Engineer: The target is the DUF4219 domain-containing protein from Austropuccinia psidii MF-1.

Target sequence: MNDKSLDIKDISTIPILDGTNYGHWRMRMKIHLRLRHLLEVCEKSIASDTSTNAANKWTKASFEAINLITTRITERVFREVINSEKIQNRRKLWSKIAEQYSSK

Starting binder sequence: MSEEEREATRRFRRFVRTQGKPFGAEFEEVEEKIKKILAKGEDDESKKKVAKLLEERESLMDGFLQLVLNYAERQERERRRRRRRRRRRR

Computed backbone of the complex, before any changes:
């Protein structure tokens, strides 16, 4: 694996979200989240009947997803998204970014 | 982005990574406690203890996000001060 242009796991291939490039950022970030099996925790809520072991895995994956997303957005984007939310909704970073920056 | 914004973004990523390491360690400590409880038994008392520990992990997540927000707010205030000083350039 000597060609960095073909390494889809390299997070530097995800552009930094600055509010002007959501479509490009979303497309690249979604691919990386899917490859790491993190997309589900970003897009879905944990089921109420989830086993204890599955809940443990879910919360770990949620942290990993939030950490990855936060490293590929500007501090301004982070401030704007997090300040607009109640504290318990801040964990839903992926969906809240989509709500604020998606174009119709 | 301007070069100032690129630099601010690099510092932000470094702060997030730096704070993520000790926070990740606390996450793993809670996970170890959960595993130890489940290894001893899966009765209703053990499940209640694990549920409380899972809530503790969620609280750690909320604390991490607040810490990062506090950093970002402080940096924005400092940038506003620097911009005002530059605009008053002699």
């Amino acid at each position: 694996m000597n060609d960095k242009s073909l390494d889809i796991k390299d997070i530097s291939t995800i552009p930094i979200l600055d509010g002007t490039n959501y479509g490009h950022w979303r497309m690249r970030m979604k691919i990386h989240l899917r490859l790491r099996h993190l997309l589900e925790v970003c897009e879905k809520s944990i089921a109420s009947d989830t086993s204890t072991n599955a809940a443990n895995k879910w919360t770990k994956a949620s942290f990993e997803a939030i950490n990855l997303i936060t490293t590929r957005i500007t501090e301004r984007v982070f401030r704007e998204v997090i300040n607009s939310e109640k504290i318990q909704n801040r964990r839903k970073l992926w969906s809240k970014i989509a709500e604020q920056y998606s174009s119709k | 982005m301007s070069e100032e914004e690129r630099e601010a973004t690099r510092r932000f990523r470094r702060f997030v990574r730096t704070q993520g390491k000790p926070f990740g360690a606390e996450f793993e400590e809670v996970e170890e406690k959960i595993k130890k409880i489940l290894a001893k038994g899966e009765d209703d008392e053990s499940k209640k203890k694990v549920a409380k520990l899972l809530e503790e992990r969620e609280s750690l997540m909320d604390g991490f996000l607040q810490l990062v927000l506090n950093y970002a707010e402080r940096q924005e205030r400092e940038r506003r001060r620097r911009r005002r000083r530059r605009r008053r350039r002699r």

Analyst: All structures and binding effects here are computed, not measured in a laboratory.

Engineer: The first step changes the binder from M to R at position 1, A to D at 72 and R to S at 79. M1 touches target D18, A72 sits against target E75 and R79, and binder R79 pairs with that E75. Would this variant beat the starting design?

Analyst: Probably not; it is predicted to fall far short, with no reliable placement on the target. Adding a negative charge near target E75 while removing its positive partner may be responsible.

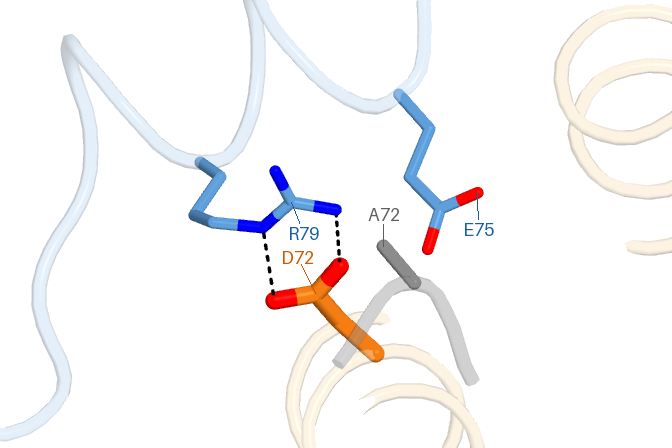
A to D at position 72 by target E75 and R79, with the old side chain gray, the new one orange and target residues blue. In every panel, a dashed line is a polar contact in that particular model; a bond that most other predictions lack is treated as absent in the text.

Engineer: Now R to Q at 57, L to I at 69 and E to R at 76, all in the binder's second helix. R57 hydrogen-bonds to target N56 and T59, L69 contacts target F78, R79, I82 and N83, and E76 forms a salt bridge with target R79. Estimate the effect.

Analyst: They likely impair binding. Q57 loses the hydrogen bonds, I69 trades target R79 and N83 for R90, and R76 faces target R79. That repulsion is a plausible contributor.

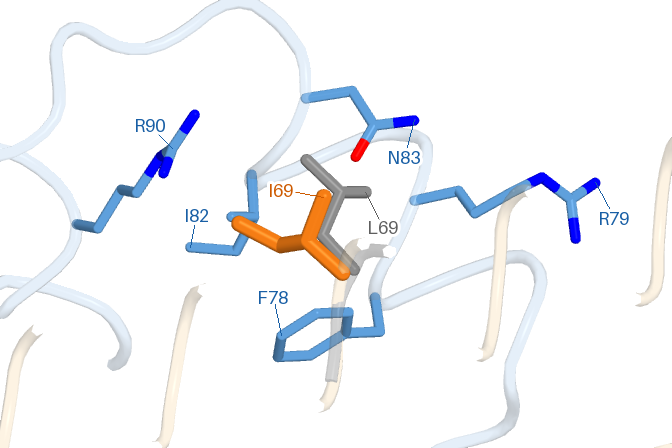
L to I at position 69, with target F78, R79, I82, N83 and R90.

Engineer: Can you help me understand how L to V at 54 affects recognition? L54 rests on target A55 and N56.

Analyst: Predicted recognition is essentially the same. The shorter valine makes no lasting contact, so that packing seems dispensable. The starting design remains the parent sequence.

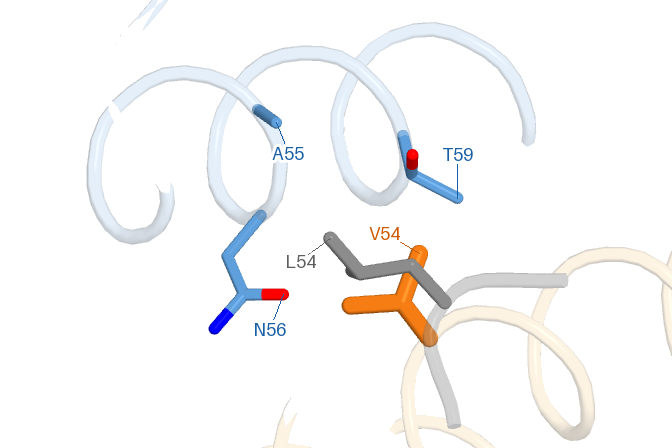
L to V at position 54, with target A55, N56 and T59.

Engineer: Suppose it acquires L to R at 54, D to E at 62 and L to R at 65. Besides L54's contacts, D62 touches target I87 and pairs with target R91, while L65 nestles against target I66, F78 and R90. Which way does binding move?

Analyst: Sharply downward, most likely, and no dependable complex emerges. I suspect R65, which would bring a positive charge to a greasy patch bordered by arginines.

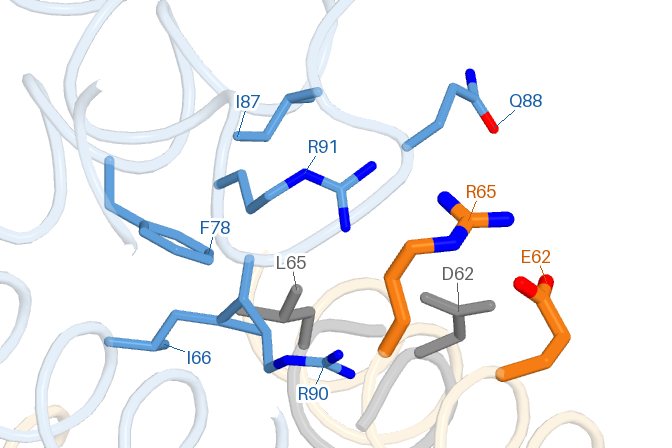
L to R at position 65 and D to E at 62, with target I66, F78, I87, R90 and R91.

Engineer: What's the likely effect of F to Y at 27, L to Y at 38 and A to S at 72? In the first helix, F27 lies against target T59, K60 and F63, and L38 against target T52. A72 is by target E75 and R79.

Analyst: Likely a loss in binding. Y27 loses T59, Y38 keeps T52, and S72 leaves E75 but hydrogen-bonds to target R79. Each adds a hydroxyl, which may be costly to shield from water.

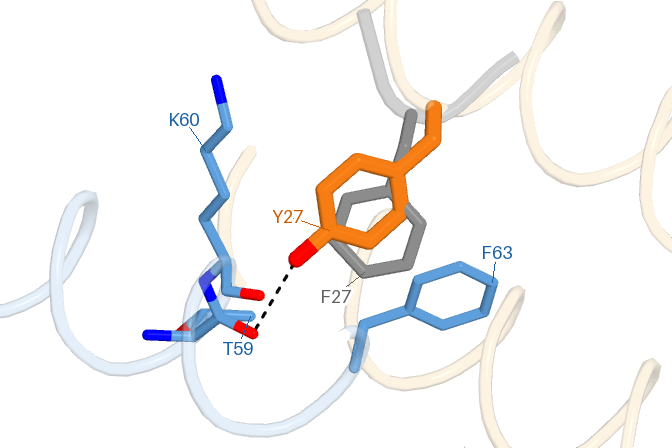
F to Y at position 27, with target T59, K60 and F63.

Engineer: Take R to W at 79 alone. This binder arginine pairs with target E75 but lies near the target's own R79. Would the variant beat the parent sequence?

Analyst: Probably not; it is predicted to be worse. The tryptophan finds no stable contact. The salt bridge apparently outweighs the nearby repulsion.

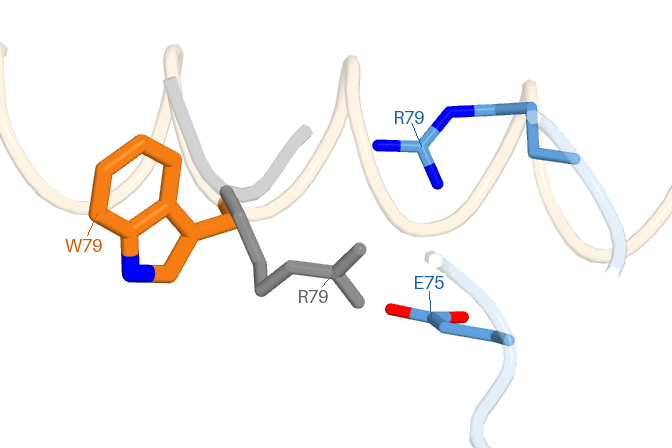
R to W at position 79, with target E75 and R79.

Engineer: Estimate the effect of L to I at 54, V to L at 68 and E to H at 76. L54 touches target A55 and N56, V68 touches target F78, and E76 pairs with target R79.

Analyst: They likely maintain binding, so none is carried forward. I54 loses contact, L68 keeps F78, and H76 hydrogen-bonds to target R79, perhaps standing in for the salt bridge. Elsewhere, binder R13 gains a hydrogen bond to the backbone of target T71, and binder F12 loses target T74.

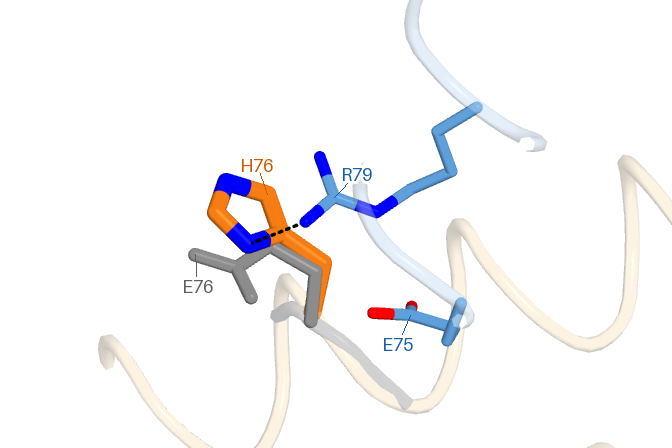
E to H at position 76, with target E75 and R79.

Engineer: How does recognition respond to E to D at 28, K to E at 35 and M to I at 61? E28 and K35 have no regular partners, while M61 contacts target S62, F63, I66 and R91.

Analyst: Predicted recognition improves, and this becomes the parent sequence. D28 forms a salt bridge with target K60, E35 stays unengaged, and I61 retains only F63 and R91. Binder L54 loses target A55. Better charge matching near the target's lysines could explain the gain, but no change is isolated.

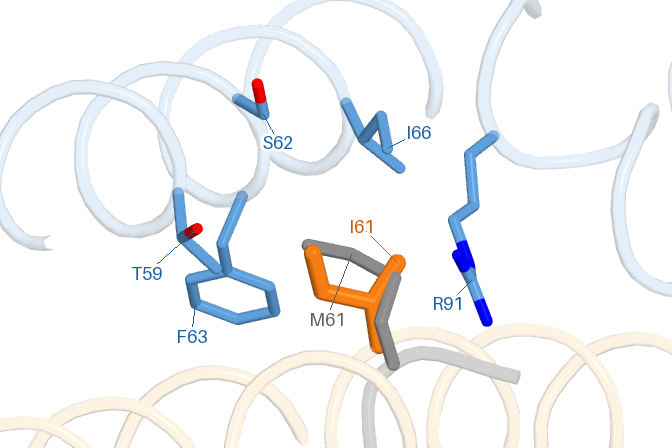
M to I at position 61, with target T59, S62, F63, I66 and R91.

Engineer: Suppose we add V to T at 16, I to L at 61 and Y to H at 71. V16 meets target T70 and T71, I61 meets target F63 and R91, and Y71 grazes target E75. Where does binding go?

Analyst: Far downward, most likely. T16 keeps only T70, L61 adds I66, and H71 has no lasting contact. Binder F12 loses target T70, while binder E31 reaches target K60. These modest shifts don't explain so large a drop.

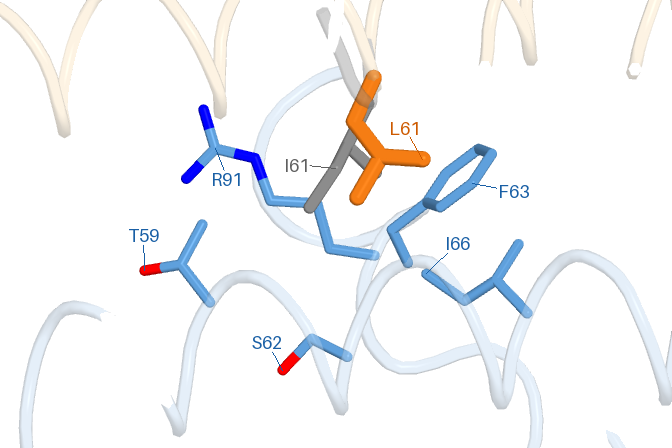
I to L at position 61, with target T59, S62, F63, I66 and R91.

Engineer: What about V to H at 16, R to H at 57 and Y to Q at 71? V16 and Y71 sit as before, and R57 hydrogen-bonds to target N56.

Analyst: Likely a large loss in binding, without a trustworthy arrangement of the two proteins. This step and the previous one both make position 16 more polar and replace Y71, so either may matter.

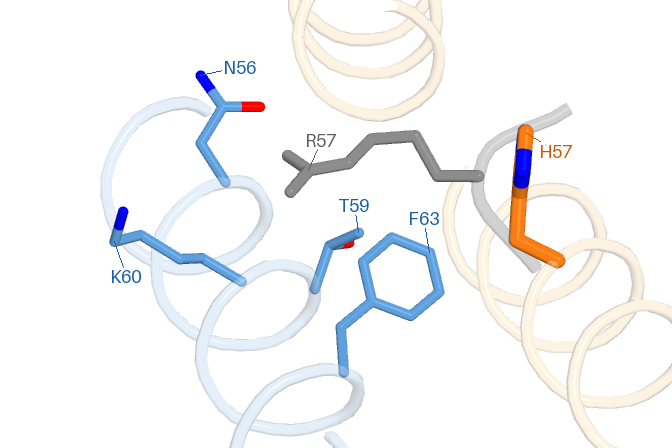
R to H at position 57, with target N56, T59, K60 and F63.

Engineer: Consider L to F at 38, D to N at 62 and L to V at 69. L38 touches target T52, D62 contacts target I87 and R91, and L69 spans target F78, R79 and I82. Would that beat the parent sequence?

Analyst: Probably not; predicted binding is far weaker. F38 keeps T52, N62 swaps the R91 salt bridge for a hydrogen bond, and V69 reaches only F78. Binder F27, L65 and E73 lose target T59, F78 and N83, respectively. Lost charge and shorter reach may together loosen the fit.

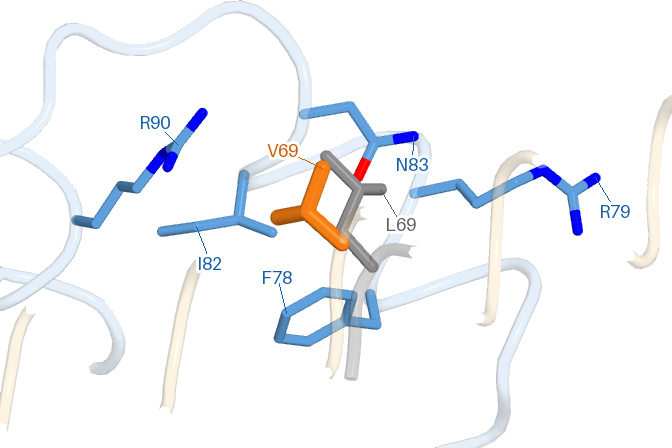
L to V at position 69, with target F78, R79, I82, N83 and R90.

Engineer: Estimate the effect of F to M at 27 alone, where the ring contacts target T59, K60 and F63.

Analyst: It likely improves binding, and it enters the parent sequence. Methionine has the same partners, so the contacts don't explain the gain. Its flexible, nonpolar chain may settle more comfortably than a rigid ring.

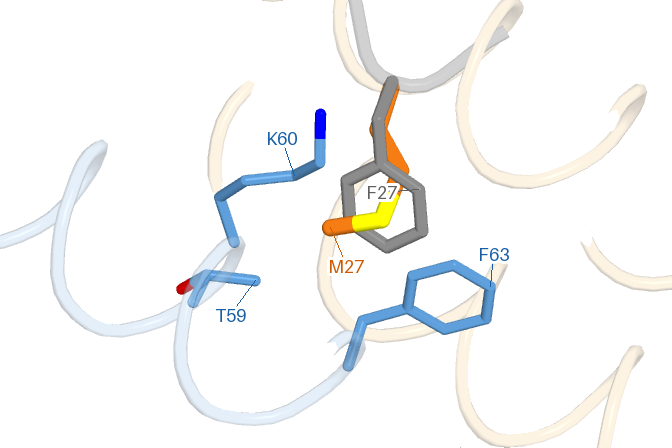
F to M at position 27, with target T59, K60 and F63.

Engineer: Help me understand E to D at 58, L to W at 65 and A to D at 72. E58 hydrogen-bonds to target T59 and pairs with target R91. L65 sits against target I66, F78 and R90, and A72 against target E75 and R79.

Analyst: Predicted recognition suffers greatly, and the binder's placement is uncertain. Tryptophan may be too bulky for leucine's space, D58 has less reach, and D72 may again repel target E75.

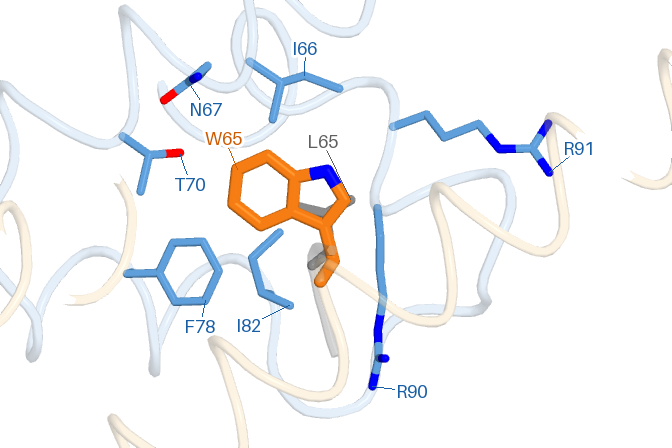
L to W at position 65, overlaid on the earlier design's pose, with target I66, F78, I82, R90 and R91.

Engineer: Suppose instead E to Q at 58, D to M at 62 and V to F at 68. Both acids pair with target R91, and V68 touches target F78. Which direction?

Analyst: Steeply downward, most likely, with no convincing bound structure. Target R91 would lose both acidic partners, and the new ring could crowd target F78.

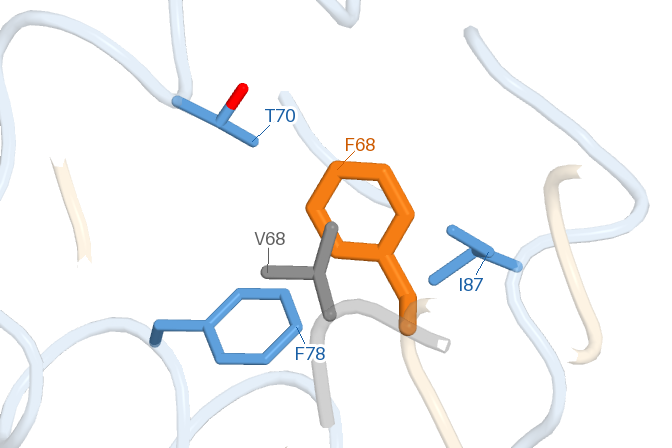
V to F at position 68, with target T70, F78 and I87.

Engineer: What's the likely effect of G to V at 20, V to W at 68 and A to Y at 72? G20 brushes target F63 and N67, V68 meets target F78, and A72 meets target E75 and R79.

Analyst: Likely a large loss in binding, again without a reliable complex. Every change adds bulk, which could hold the helices away from the target.

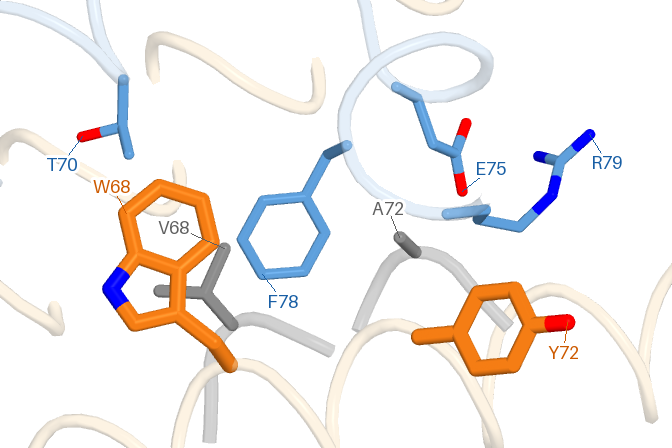
A to Y at position 72 and V to W at 68, with target T70, E75, F78 and R79.

Engineer: Take R to N at 13, R to M at 57 and E to H at 76. R13 touches target T71 near the positive R72, R57 hydrogen-bonds to target N56, and E76 pairs with target R79. Would this beat the parent sequence?

Analyst: Most likely, yes, and all three are kept. N13 hydrogen-bonds to the backbone of target T71 and I73, M57 lies against target T59 and K60, and H76 hydrogen-bonds to target R79. Binder E31 gains bonds to target N56 and K57, and binder T9 reaches target T74, though binder E58 and D62 lose target T59 and I87. Removing arginines near positive target residues may help, but the credit can't be divided.

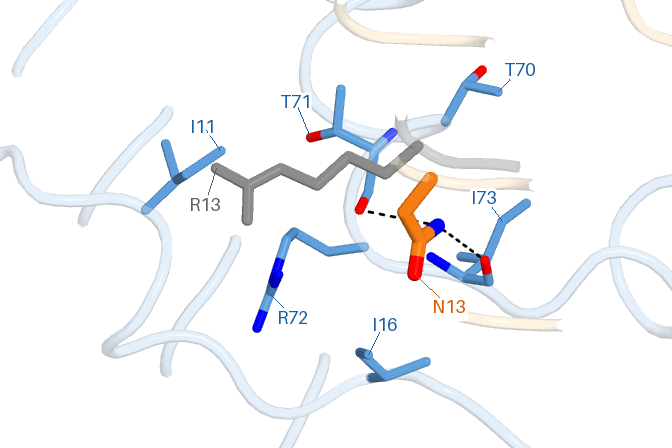
R to N at position 13, with target I16, T70, T71, R72 and I73.

Engineer: Which design is best overall?

Analyst: That one, predicted to bind far better than the start, with a confidently modelled interface. It carries N13, M27, D28, E35, M57, I61 and H76.

Final sequence: MSEEEREATRRFNRFVRTQGKPFGAEMDEVEEKIEKILAKGEDDESKKKVAKLLEEMESLIDGFLQLVLNYAERQHRERRRRRRRRRRRR

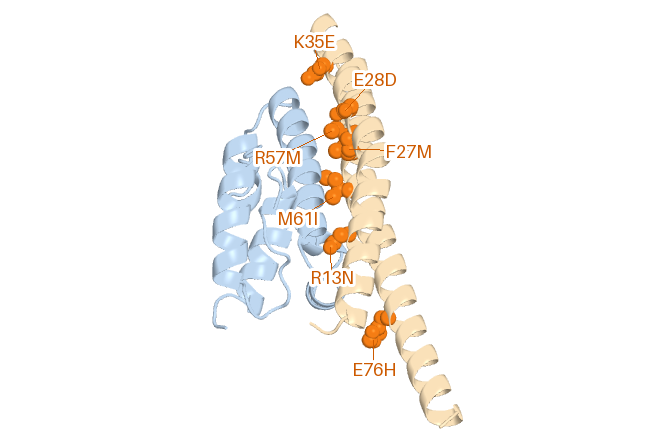
The final complex, with the target pale blue, the binder pale orange and side chains that differ from the start as orange spheres.

Engineer: So what does this target want from a binder?

Analyst: The predictions favor nonpolar side chains over target F63, I66 and F78: methionine at binder position 27, isoleucine at 61, leucine at 65 and 69, and valine or perhaps leucine at 68. Binder F12 and V16 cover the area around target T70, while position 54 tolerates valine.

Around that core, they favor acids at binder positions 28, 31 and 35 for target K57 and K60, and at 58 and 62 for target R91. Binder R79 suits target E75. The best design also has asparagine at 13 for the target's backbone, methionine at 57 and histidine at 76.

They argue against large rings at 65, 68 and 72, polar replacements at 16, shortening L69, and like charges facing each other. Most of these preferences are inferred from grouped changes; only those at 27, 54 and 79 have support from a change made alone.